# Mutating a minibinder against a TNase-like protein

Our target is a TNase-like domain-containing protein from Bacteroidota.

Here is its sequence: MQTKANKQILVRPHYEIVKVVDGDGLIVKNIFTNKEEEIRLLGIDAPELKICKKLKNDERELHLPSEFLIELGYRSFNFLKKKAKPKTNITIIQEVKNQQDRFGRTLAYIILPNGKTLNKILIQKGYAKPYNKVYCDELSLYQKLNLKAKRKKKGLYLTTDIF

And here is the starting minibinder: QKLKKVPVDKEVVFISSSTLSELVKVIEENPNSKNIVVIIDNPDDDYDIEDLVEIFLVVRKLPIRNVRIIFR

Co-folded model of the target and the binder:
Amino acid sequence: MQTKANKQILVRPHYEIVKVVDGDGLIVKNIFTNKEEEIRLLGIDAPELKICKKLKNDERELHLPSEFLIELGYRSFNFLKKKAKPKTNITIIQEVKNQQDRFGRTLAYIILPNGKTLNKILIQKGYAKPYNKVYCDELSLYQKLNLKAKRKKKGLYLTTDIF
Amino acid sequence: QKLKKVPVDKEVVFISSSTLSELVKVIEENPNSKNIVVIIDNPDDDYDIEDLVEIFLVVRKLPIRNVRIIFR
């Protein structure tokens, strides 16, 4: 007999968006405590906004210039700002097995007032790609949606095949 | 009312046969709870987070701070 691995999620309502930090990061706050929390959107990856070790690795691995990658990063950042306006009421969903990254940021899905998932929207619109380095429950769905966004030349895929 | 003095062990646990309407009803029947634990037995496969949208819509209207959902 084997004990089945349980999926467990945490639903944390009553947050609002403070600001977008980059193409996959936000600052949010709890409306009861006013405590701020930095969110890294779980399961997705957007291009960087500045020169850093990850951007240099991306330049090498993707064979795309840093300046081009930064431009792509600003497109993702600007799209996310349009979708994630300050003071928007949201719900944070965490996976119990994936609560924080190594920098202490909260790994989460963000649910918008209309019930849509911000993480999923970024993939569907081609402004982020699946983040394959860390497993998450939605990863297979995001991989399928990414292939569709690429085929349809959505978002960043209008001007590049990879990022 | 004395909501700020609710004990930390005030959890609601039920076992469901995996219908979303049953989960929503349990949450609505416990509107003043800060923490709710829900167990879903034998869930349907292949749902995504947006299949739980009715739960998200309900919890945002209540003073609930946390819902833990366990799929087993």
């Amino acid at each position: 007999m084997q004990t089945k691995a349980n999926k467990q999620i945490l639903v944390r309502p009553h947050y609002e968006i403070v600001k977008v930090v980059d193409g996959d990061g936000l600052i949010v706050k709890n409306i009861f405590t006013n405590k701020e929390e930095e969110i890294r959107l779980l399961g997705i990856d957007a291009p960087e906004l500045k020169i850093c070790k990850k951007l240099k690795n991306d330049e090498r691995e993707l064979h795309l210039p840093s300046e081009f990658l930064i431009e792509l990063g600003y497109r993702s950042f600007n799209f996310l700002k349009k979708k994630a306006k300050p003071k928007t009421n949201i719900t944070i969903i965490q996976e119990v097995k994936n609560q924080q990254d190594r920098f202490g940021r909260t790994l989460a899905y963000i649910i918008l007032p209309n019930g849509k998932t911000l993480n999923k929207i970024l993939i569907q619109k081609g402004y982020a790609k699946p983040y394959n380095k860390v497993y998450c429950d939605e990863l297979s769905l995001y991989q399928k949606l990414n292939l569709k966004a690429k085929r349809k030349k959505k978002g960043l895929y209008l001007t590049t095949d990879i990022f | 009312q004395k909501l700020k003095k609710v004990p930390v062990d005030k959890e609601v646990v039920f076992i469901s046969s995996s219908t979303l309407s049953e989960l929503v009803k349990v949450i609505e029947e416990n509107p003043n709870s800060k923490n709710i634990v829900v167990i879903i037995d034998n869930p349907d496969d292949d749902y995504d987070i947006e299949d739980l949208v009715e739960i998200f819509l309900v919890v945002r209207k209540l003073p609930i701070r946390n819902v833990r959902i366990i799929f087993r």

The structures and binding effects we discuss are all model predictions, so experiments might tell a different story.

## Tryptophan in place of Leu52, valine in place of Ile69

Our first design, pairing a helix mutation with a strand mutation, is predicted to impair binding. Leu52, in the binder's second helix, grazes the target's Ile9, whereas tryptophan finds no lasting partner. In the third strand, valine keeps isoleucine's backbone pairing and packing with Ile9. These small differences don't explain the loss, and the starting sequence remains our working design.

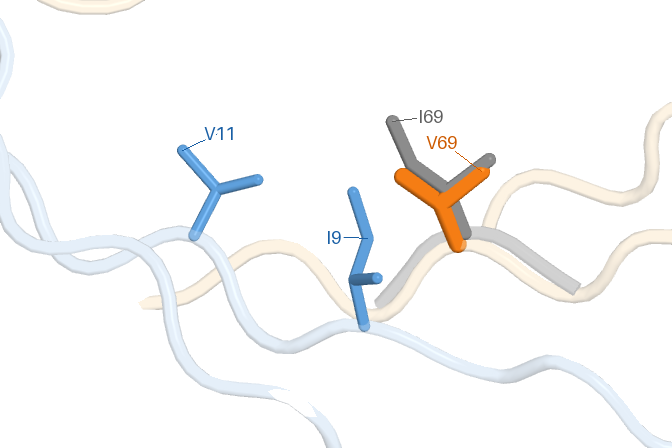
Valine (orange) in place of Ile69 (gray), beside the target's Ile9 and Val11 (blue). Only one of the repeated predictions is pictured each time, with dashes for its possible hydrogen bonds; a bond that most other predictions lack is treated as absent in the text.

## Alanine in place of Leu52, tyrosine in place of Phe71

Shrinking residue 52 while adding a hydroxyl to strand residue 71 is expected to reduce affinity sharply. Alanine loses the light touch on the target's Ile9, while tyrosine preserves the contacts with Lys7 and Ile9. Leu52 may support the binder's own fold, though neither replacement is tested alone.

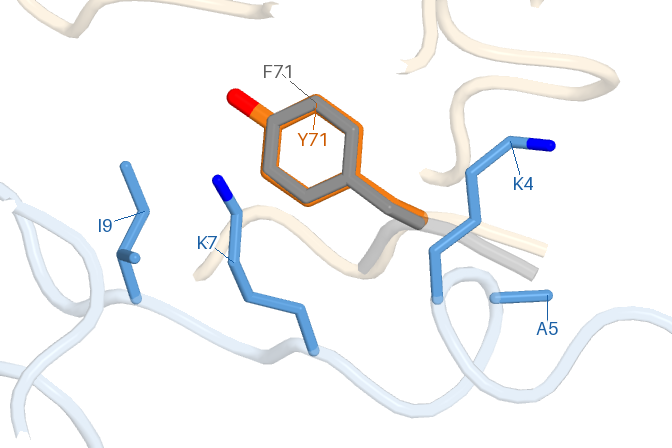
Tyrosine in place of Phe71, near the target's Lys7 and Ile9.

## Valine in place of Leu62, glutamine in place of Ile64

These mutations, in the loop after the second helix, are predicted to be very damaging. Residue 62 keeps its backbone hydrogen bond to the target's His14, and residue 64 stays peripheral. Their neighbors suffer, though: Val59 and Arg60 lose hydrogen bonds to the target's His14 and Pro113, respectively, and Arg65 leaves its Phe32. That suggests a reshaped loop.

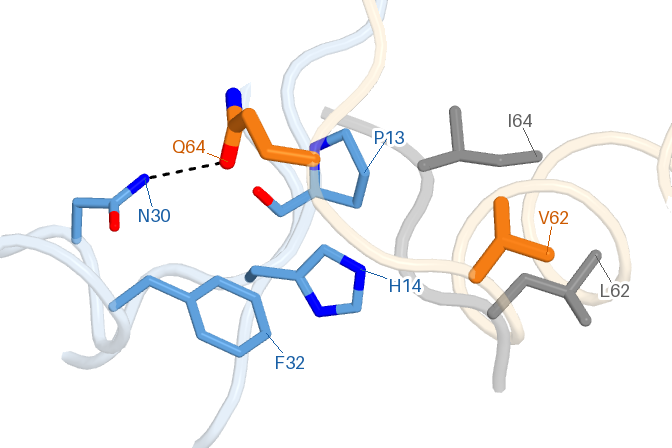
Valine in place of Leu62 and glutamine in place of Ile64, near the target's Pro13, His14 and Phe32.

## Glutamate in place of Arg65, glutamine in place of Phe71

Reversing a loop charge and making residue 71 polar is predicted to improve binding. Residue 65 leaves the target's Phe32, and residue 71 gives up its packing on Lys7 and Ile9 but retains backbone pairing. Meanwhile, the binder's Asp46 and Phe56 settle against Lys7 and Ile9, respectively, and its Ile64 backbone bonds to the target's His14. These gains may outweigh a looser hold on the target's Thr117. We can't separate the mutations, and both enter the working design.

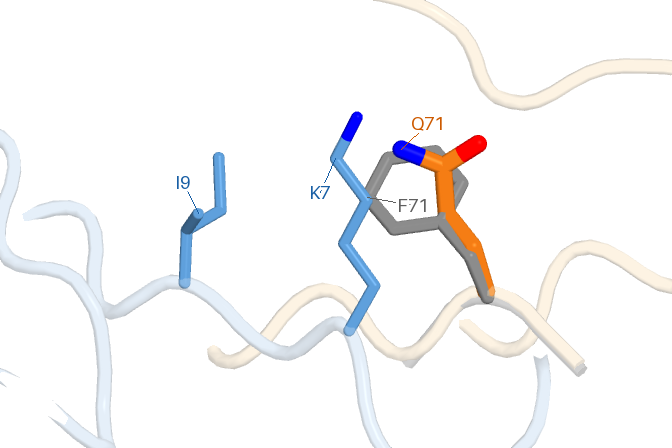
Glutamine in place of Phe71, beside the target's Lys7 and Ile9.

## Lysine in place of Ile49, serine in place of Leu62

This combination is expected to hurt badly. Ile49, in the second helix, rests on the target's Tyr109 and Glu138. Lysine adds salt bridges to Asp137 and Glu138, but also lies against the target's hydrophobic Ile9 and Ile93. Serine keeps the backbone bond to His14. Partly burying a charge, or removing leucine from the loop, may cost more than salt bridges repay.

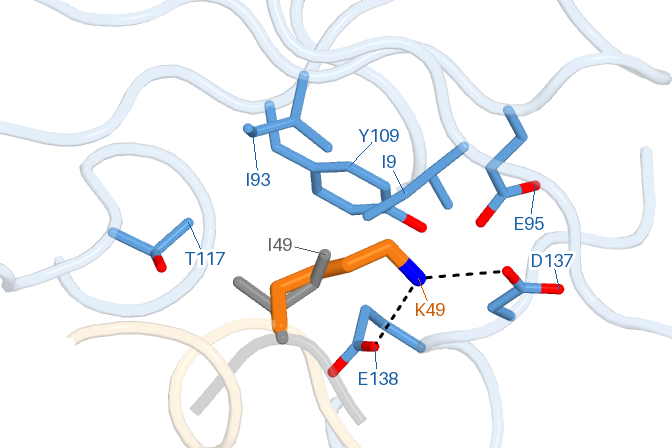
Lysine in place of Ile49, among the target's Ile9, Ile93, Tyr109, Asp137 and Glu138.

## Leucine in place of Glu50, alanine in place of Arg72

Removing these charges is predicted to impair binding severely. In the working design, Glu50 reaches from the helix to form a salt bridge with the target's Lys120, while the terminal Arg72 only brushes the target. The mutant cannot be placed reliably, so we have no new contacts to read. Losing the salt bridge is a plausible cause.

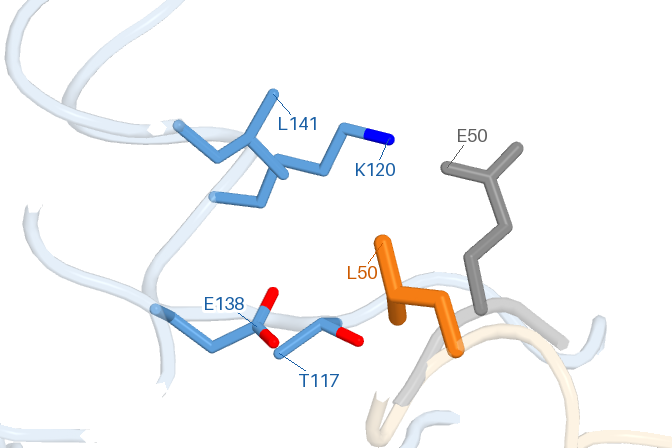
Leucine in place of Glu50, with the target's Thr117 and Lys120.

## Alanine in place of Arg60

Trimming this helix residue to alanine is predicted to be tolerated. Arginine lies against the target's Pro113 and hydrogen-bonds to its backbone; alanine merely skims Pro13, His14 and Thr91. Those arginine contacts seem dispensable, but with nothing gained, the working design keeps Arg60.

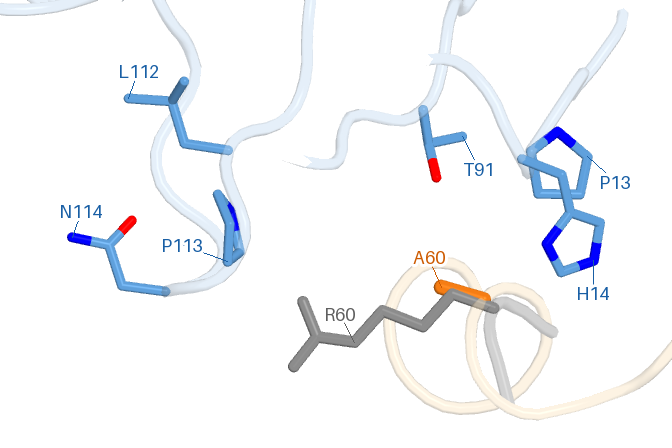
Alanine in place of Arg60, near the target's Pro13, His14, Thr91 and Pro113.

## Methionine in place of Val59

Methionine at the neighboring helix position is expected to reduce affinity greatly. Valine sits on the target's Pro13, and the longer side chain reaches Val11 as well. But the binder's Val67 comes off Val11, and its Phe56 comes off Ile9. Methionine probably crowds an already snug patch.

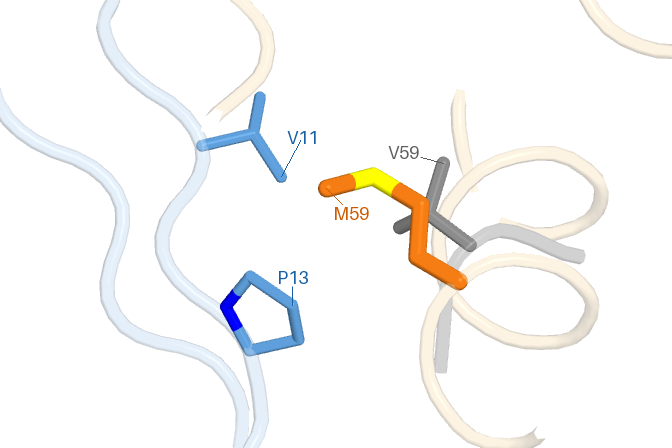
Methionine in place of Val59, beside the target's Val11 and Pro13.

## Lysine in place of Asp45

This charge reversal, in the loop before the second helix, is predicted to be advantageous. Aspartate hardly meets the target's Lys4, whereas the new residue makes a backbone hydrogen bond to it. The binder's Ile49 also reaches the target's Ile9, and Glu50 recovers its fuller hold on Thr117. Notice that the bond to Lys4 uses the backbone, so the benefit may come from loop shape. We carry Lys45 into the working design.

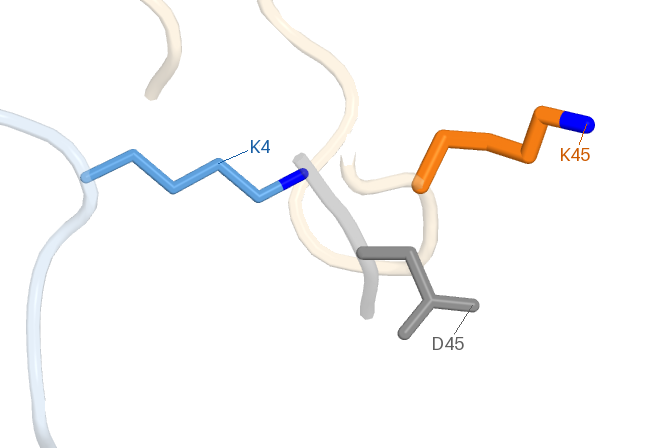
Lysine in place of Asp45, beside the target's Lys4.

## Phenylalanine in place of Val59, glutamate in place of Gln71

Together, these are predicted to be strongly damaging. Like methionine, phenylalanine extends to the target's Val11, and glutamate keeps glutamine's contacts. Elsewhere, the binder's Asn42 and Lys45 lose their bonds to the target's Lys4, and Asp46 loses a salt bridge to Lys7. Excess bulk at 59 would fit both replacements, although glutamate may contribute.

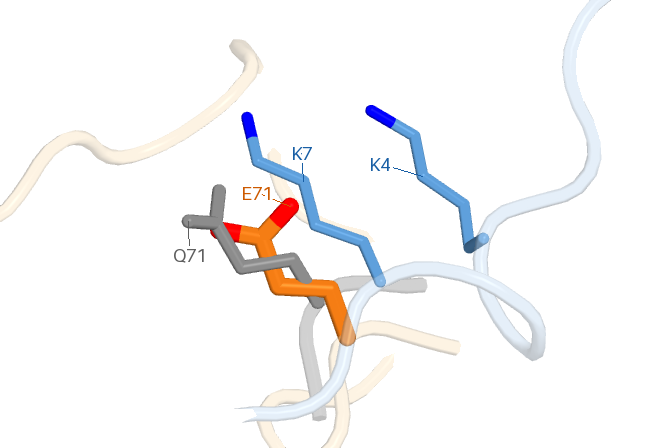
Glutamate in place of Gln71, near the target's Lys4 and Lys7.

## Tyrosine in place of Phe56

We expect about the same affinity with tyrosine at this helix position. The ring still covers the target's hydrophobic Val11, Ile93 and Ile111, though it leaves Ile9. Preserving most of that packing appears sufficient. Phe56 stays.

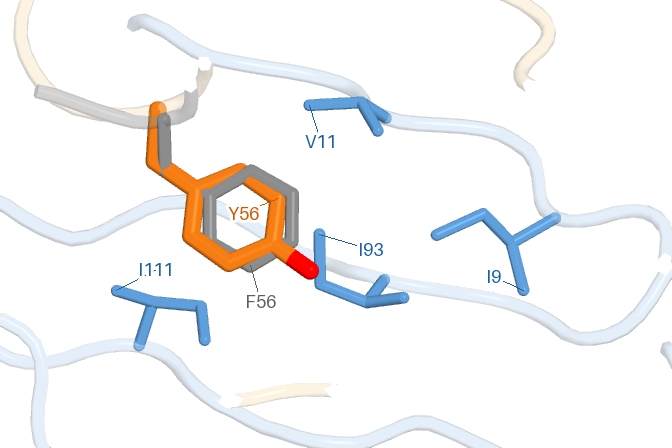
Tyrosine in place of Phe56, with the target's Ile9, Val11, Ile93 and Ile111.

## Alanine in place of Val53, methionine in place of Val67

Predicted binding hardly changes with this pair. On the helix, alanine still meets the target's Gly115; on the strand, methionine retains backbone pairing and packing with Val11. Small gains and losses elsewhere may cancel, and we adopt neither mutation.

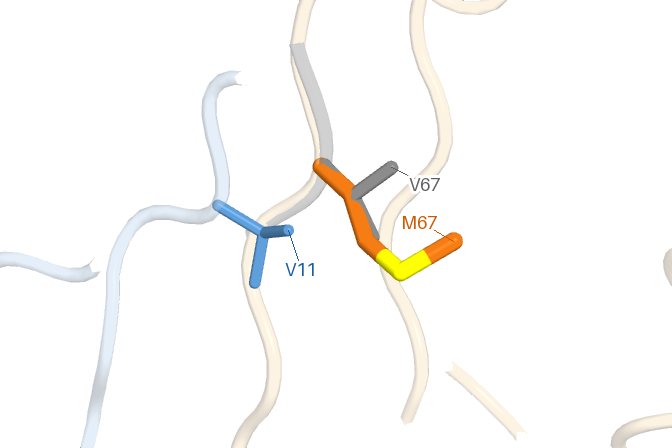
Methionine in place of Val67, beside the target's Val11.

## Leucine in place of Phe56, arginine in place of Glu65

This design is predicted to be tolerated, without displacing the working design. Leucine holds the same target residues as tyrosine did, suggesting that position 56 needs hydrophobic bulk more than a ring. Arginine returns to the target's Phe32. That reversal cautions us against crediting Glu65 alone for the earlier gain.

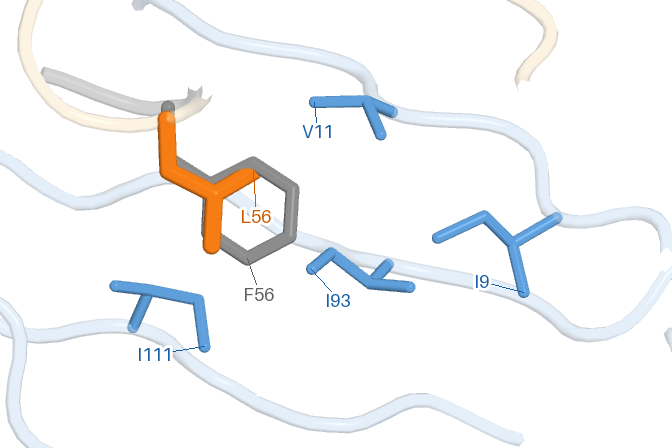
Leucine in place of Phe56, with the target's Ile9, Val11, Ile93 and Ile111.

## Arginine in place of Leu62, leucine in place of Val67

Here the loop and strand mutations are expected to hurt. Both residues keep their contacts, with the target's His14 and Val11 respectively, so the interface offers no clear explanation. Every design replacing Leu62 has fared worse, hinting at a structural role, but each carries another mutation.

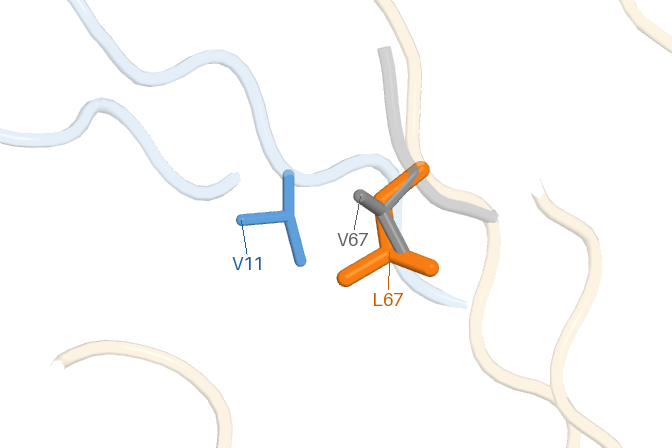
Leucine in place of Val67, beside the target's Val11.

## Aspartate in place of Pro43, tryptophan in place of Asp44

Changing these adjacent loop residues is predicted to impair binding substantially. The originals only graze the target's Lys4, and their replacements make no stable contact. However, the surrounding loop loses its hydrogen bonds to Lys4 and its salt bridge to Lys7. Removing a rigid proline or adding a bulky ring could disturb its shape.

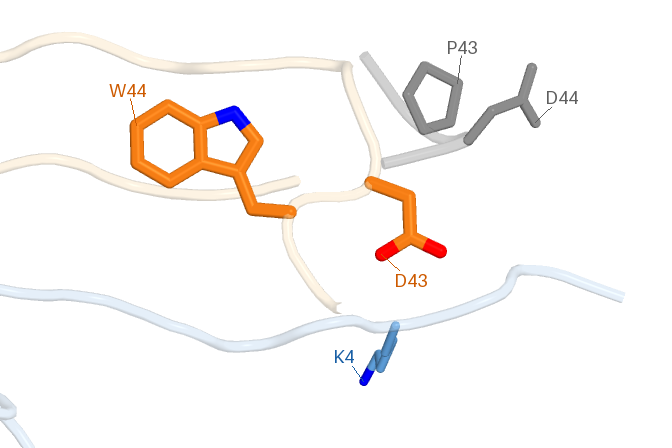
Aspartate in place of Pro43 and tryptophan in place of Asp44, with the target's Lys4.

## Serine in place of Ile70

Serine at this strand position is expected to be roughly neutral. Like isoleucine, it lies against the target's polar Gln8, so a large hydrophobic group seems unnecessary. The binder's Gln71 does lose its backbone pairing with the target's Lys7, at little apparent cost. We keep Ile70.

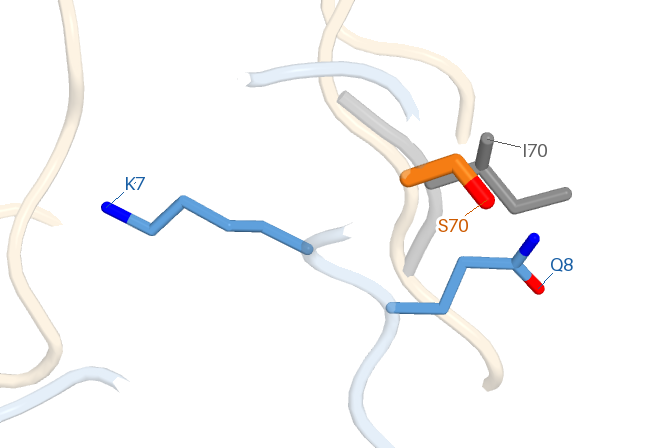
Serine in place of Ile70, near the target's Lys7 and Gln8.

## Lysine in place of Asp44, asparagine in place of Val67

These mutations are expected to reduce affinity steeply. Residue 44 loses its faint contact with the target's Lys4, while asparagine keeps the Val11 contacts and adds a hydrogen bond to that backbone. The binder's Tyr47 loses its bond to the target's Lys7, and Gln71 leaves Lys4. A polar amide may suit the hydrophobic patch poorly, or the loop mutation may be responsible.

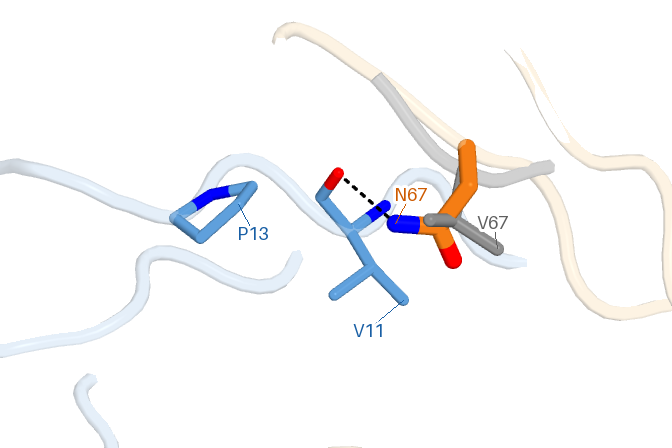
Asparagine in place of Val67, near the target's Val11 and Pro13.

## Phenylalanine in place of Glu50

An aromatic ring at this helix position is predicted to be damaging. Glutamate hydrogen-bonds to the target's Thr117 and pairs with Lys120. Phenylalanine can do neither and finds no stable contact, and the binder's preceding loop also loses bonds to Lys4 and Lys7. With the earlier leucine design, this suggests that the site favors a carboxylate.

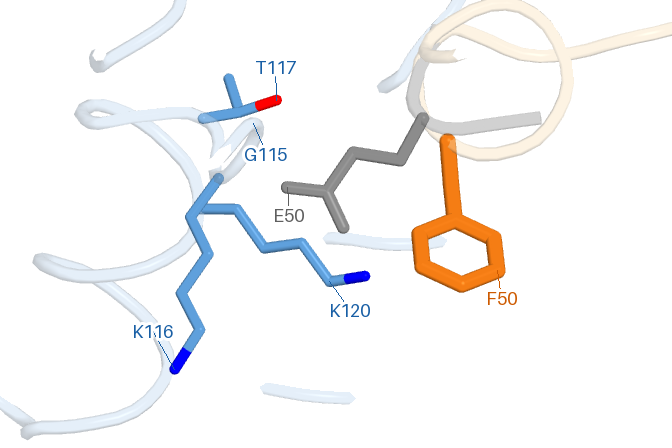
Phenylalanine in place of Glu50, with the target's Lys116, Thr117 and Lys120.

## What this target wants from a binder

Our best design has lysine in place of Asp45, glutamate in place of Arg65 and glutamine in place of Phe71. Together they are expected to enhance affinity greatly over the start, and the interface is modelled with confidence.

Its sequence is: QKLKKVPVDKEVVFISSSTLSELVKVIEENPNSKNIVVIIDNPDKDYDIEDLVEIFLVVRKLPIENVRIIQR

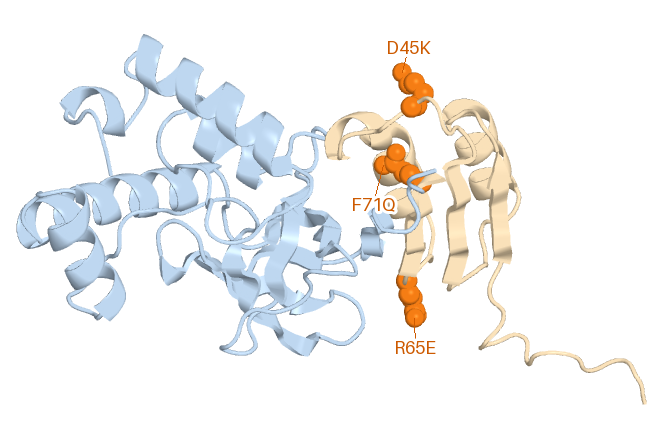
The final complex, with the target pale blue, the binder pale orange and the mutated side chains as orange spheres.

The predictions favor a binder strand whose residues 67, 69 and 71 pair with the backbone of the target's Val11, Ile9 and Lys7. Alongside it, they favor hydrophobic bulk at binder position 56, a compact valine at 59, and glutamate at 50 facing the target's Thr117 and Lys120. The loops appear to secure the edges, with Lys45 and its neighbors holding the target's Lys4 and Lys7, and residues 62 and 64 holding His14. Binder positions 60 and 70 accept smaller side chains.

The predictions argue most directly against enlarging Val59 or making Glu50 hydrophobic. Less certainly, because those mutations come in pairs, they favor a nonpolar residue at 67 and leaving the binder's Pro43, Asp44, Ile49, Leu52 and Leu62 alone.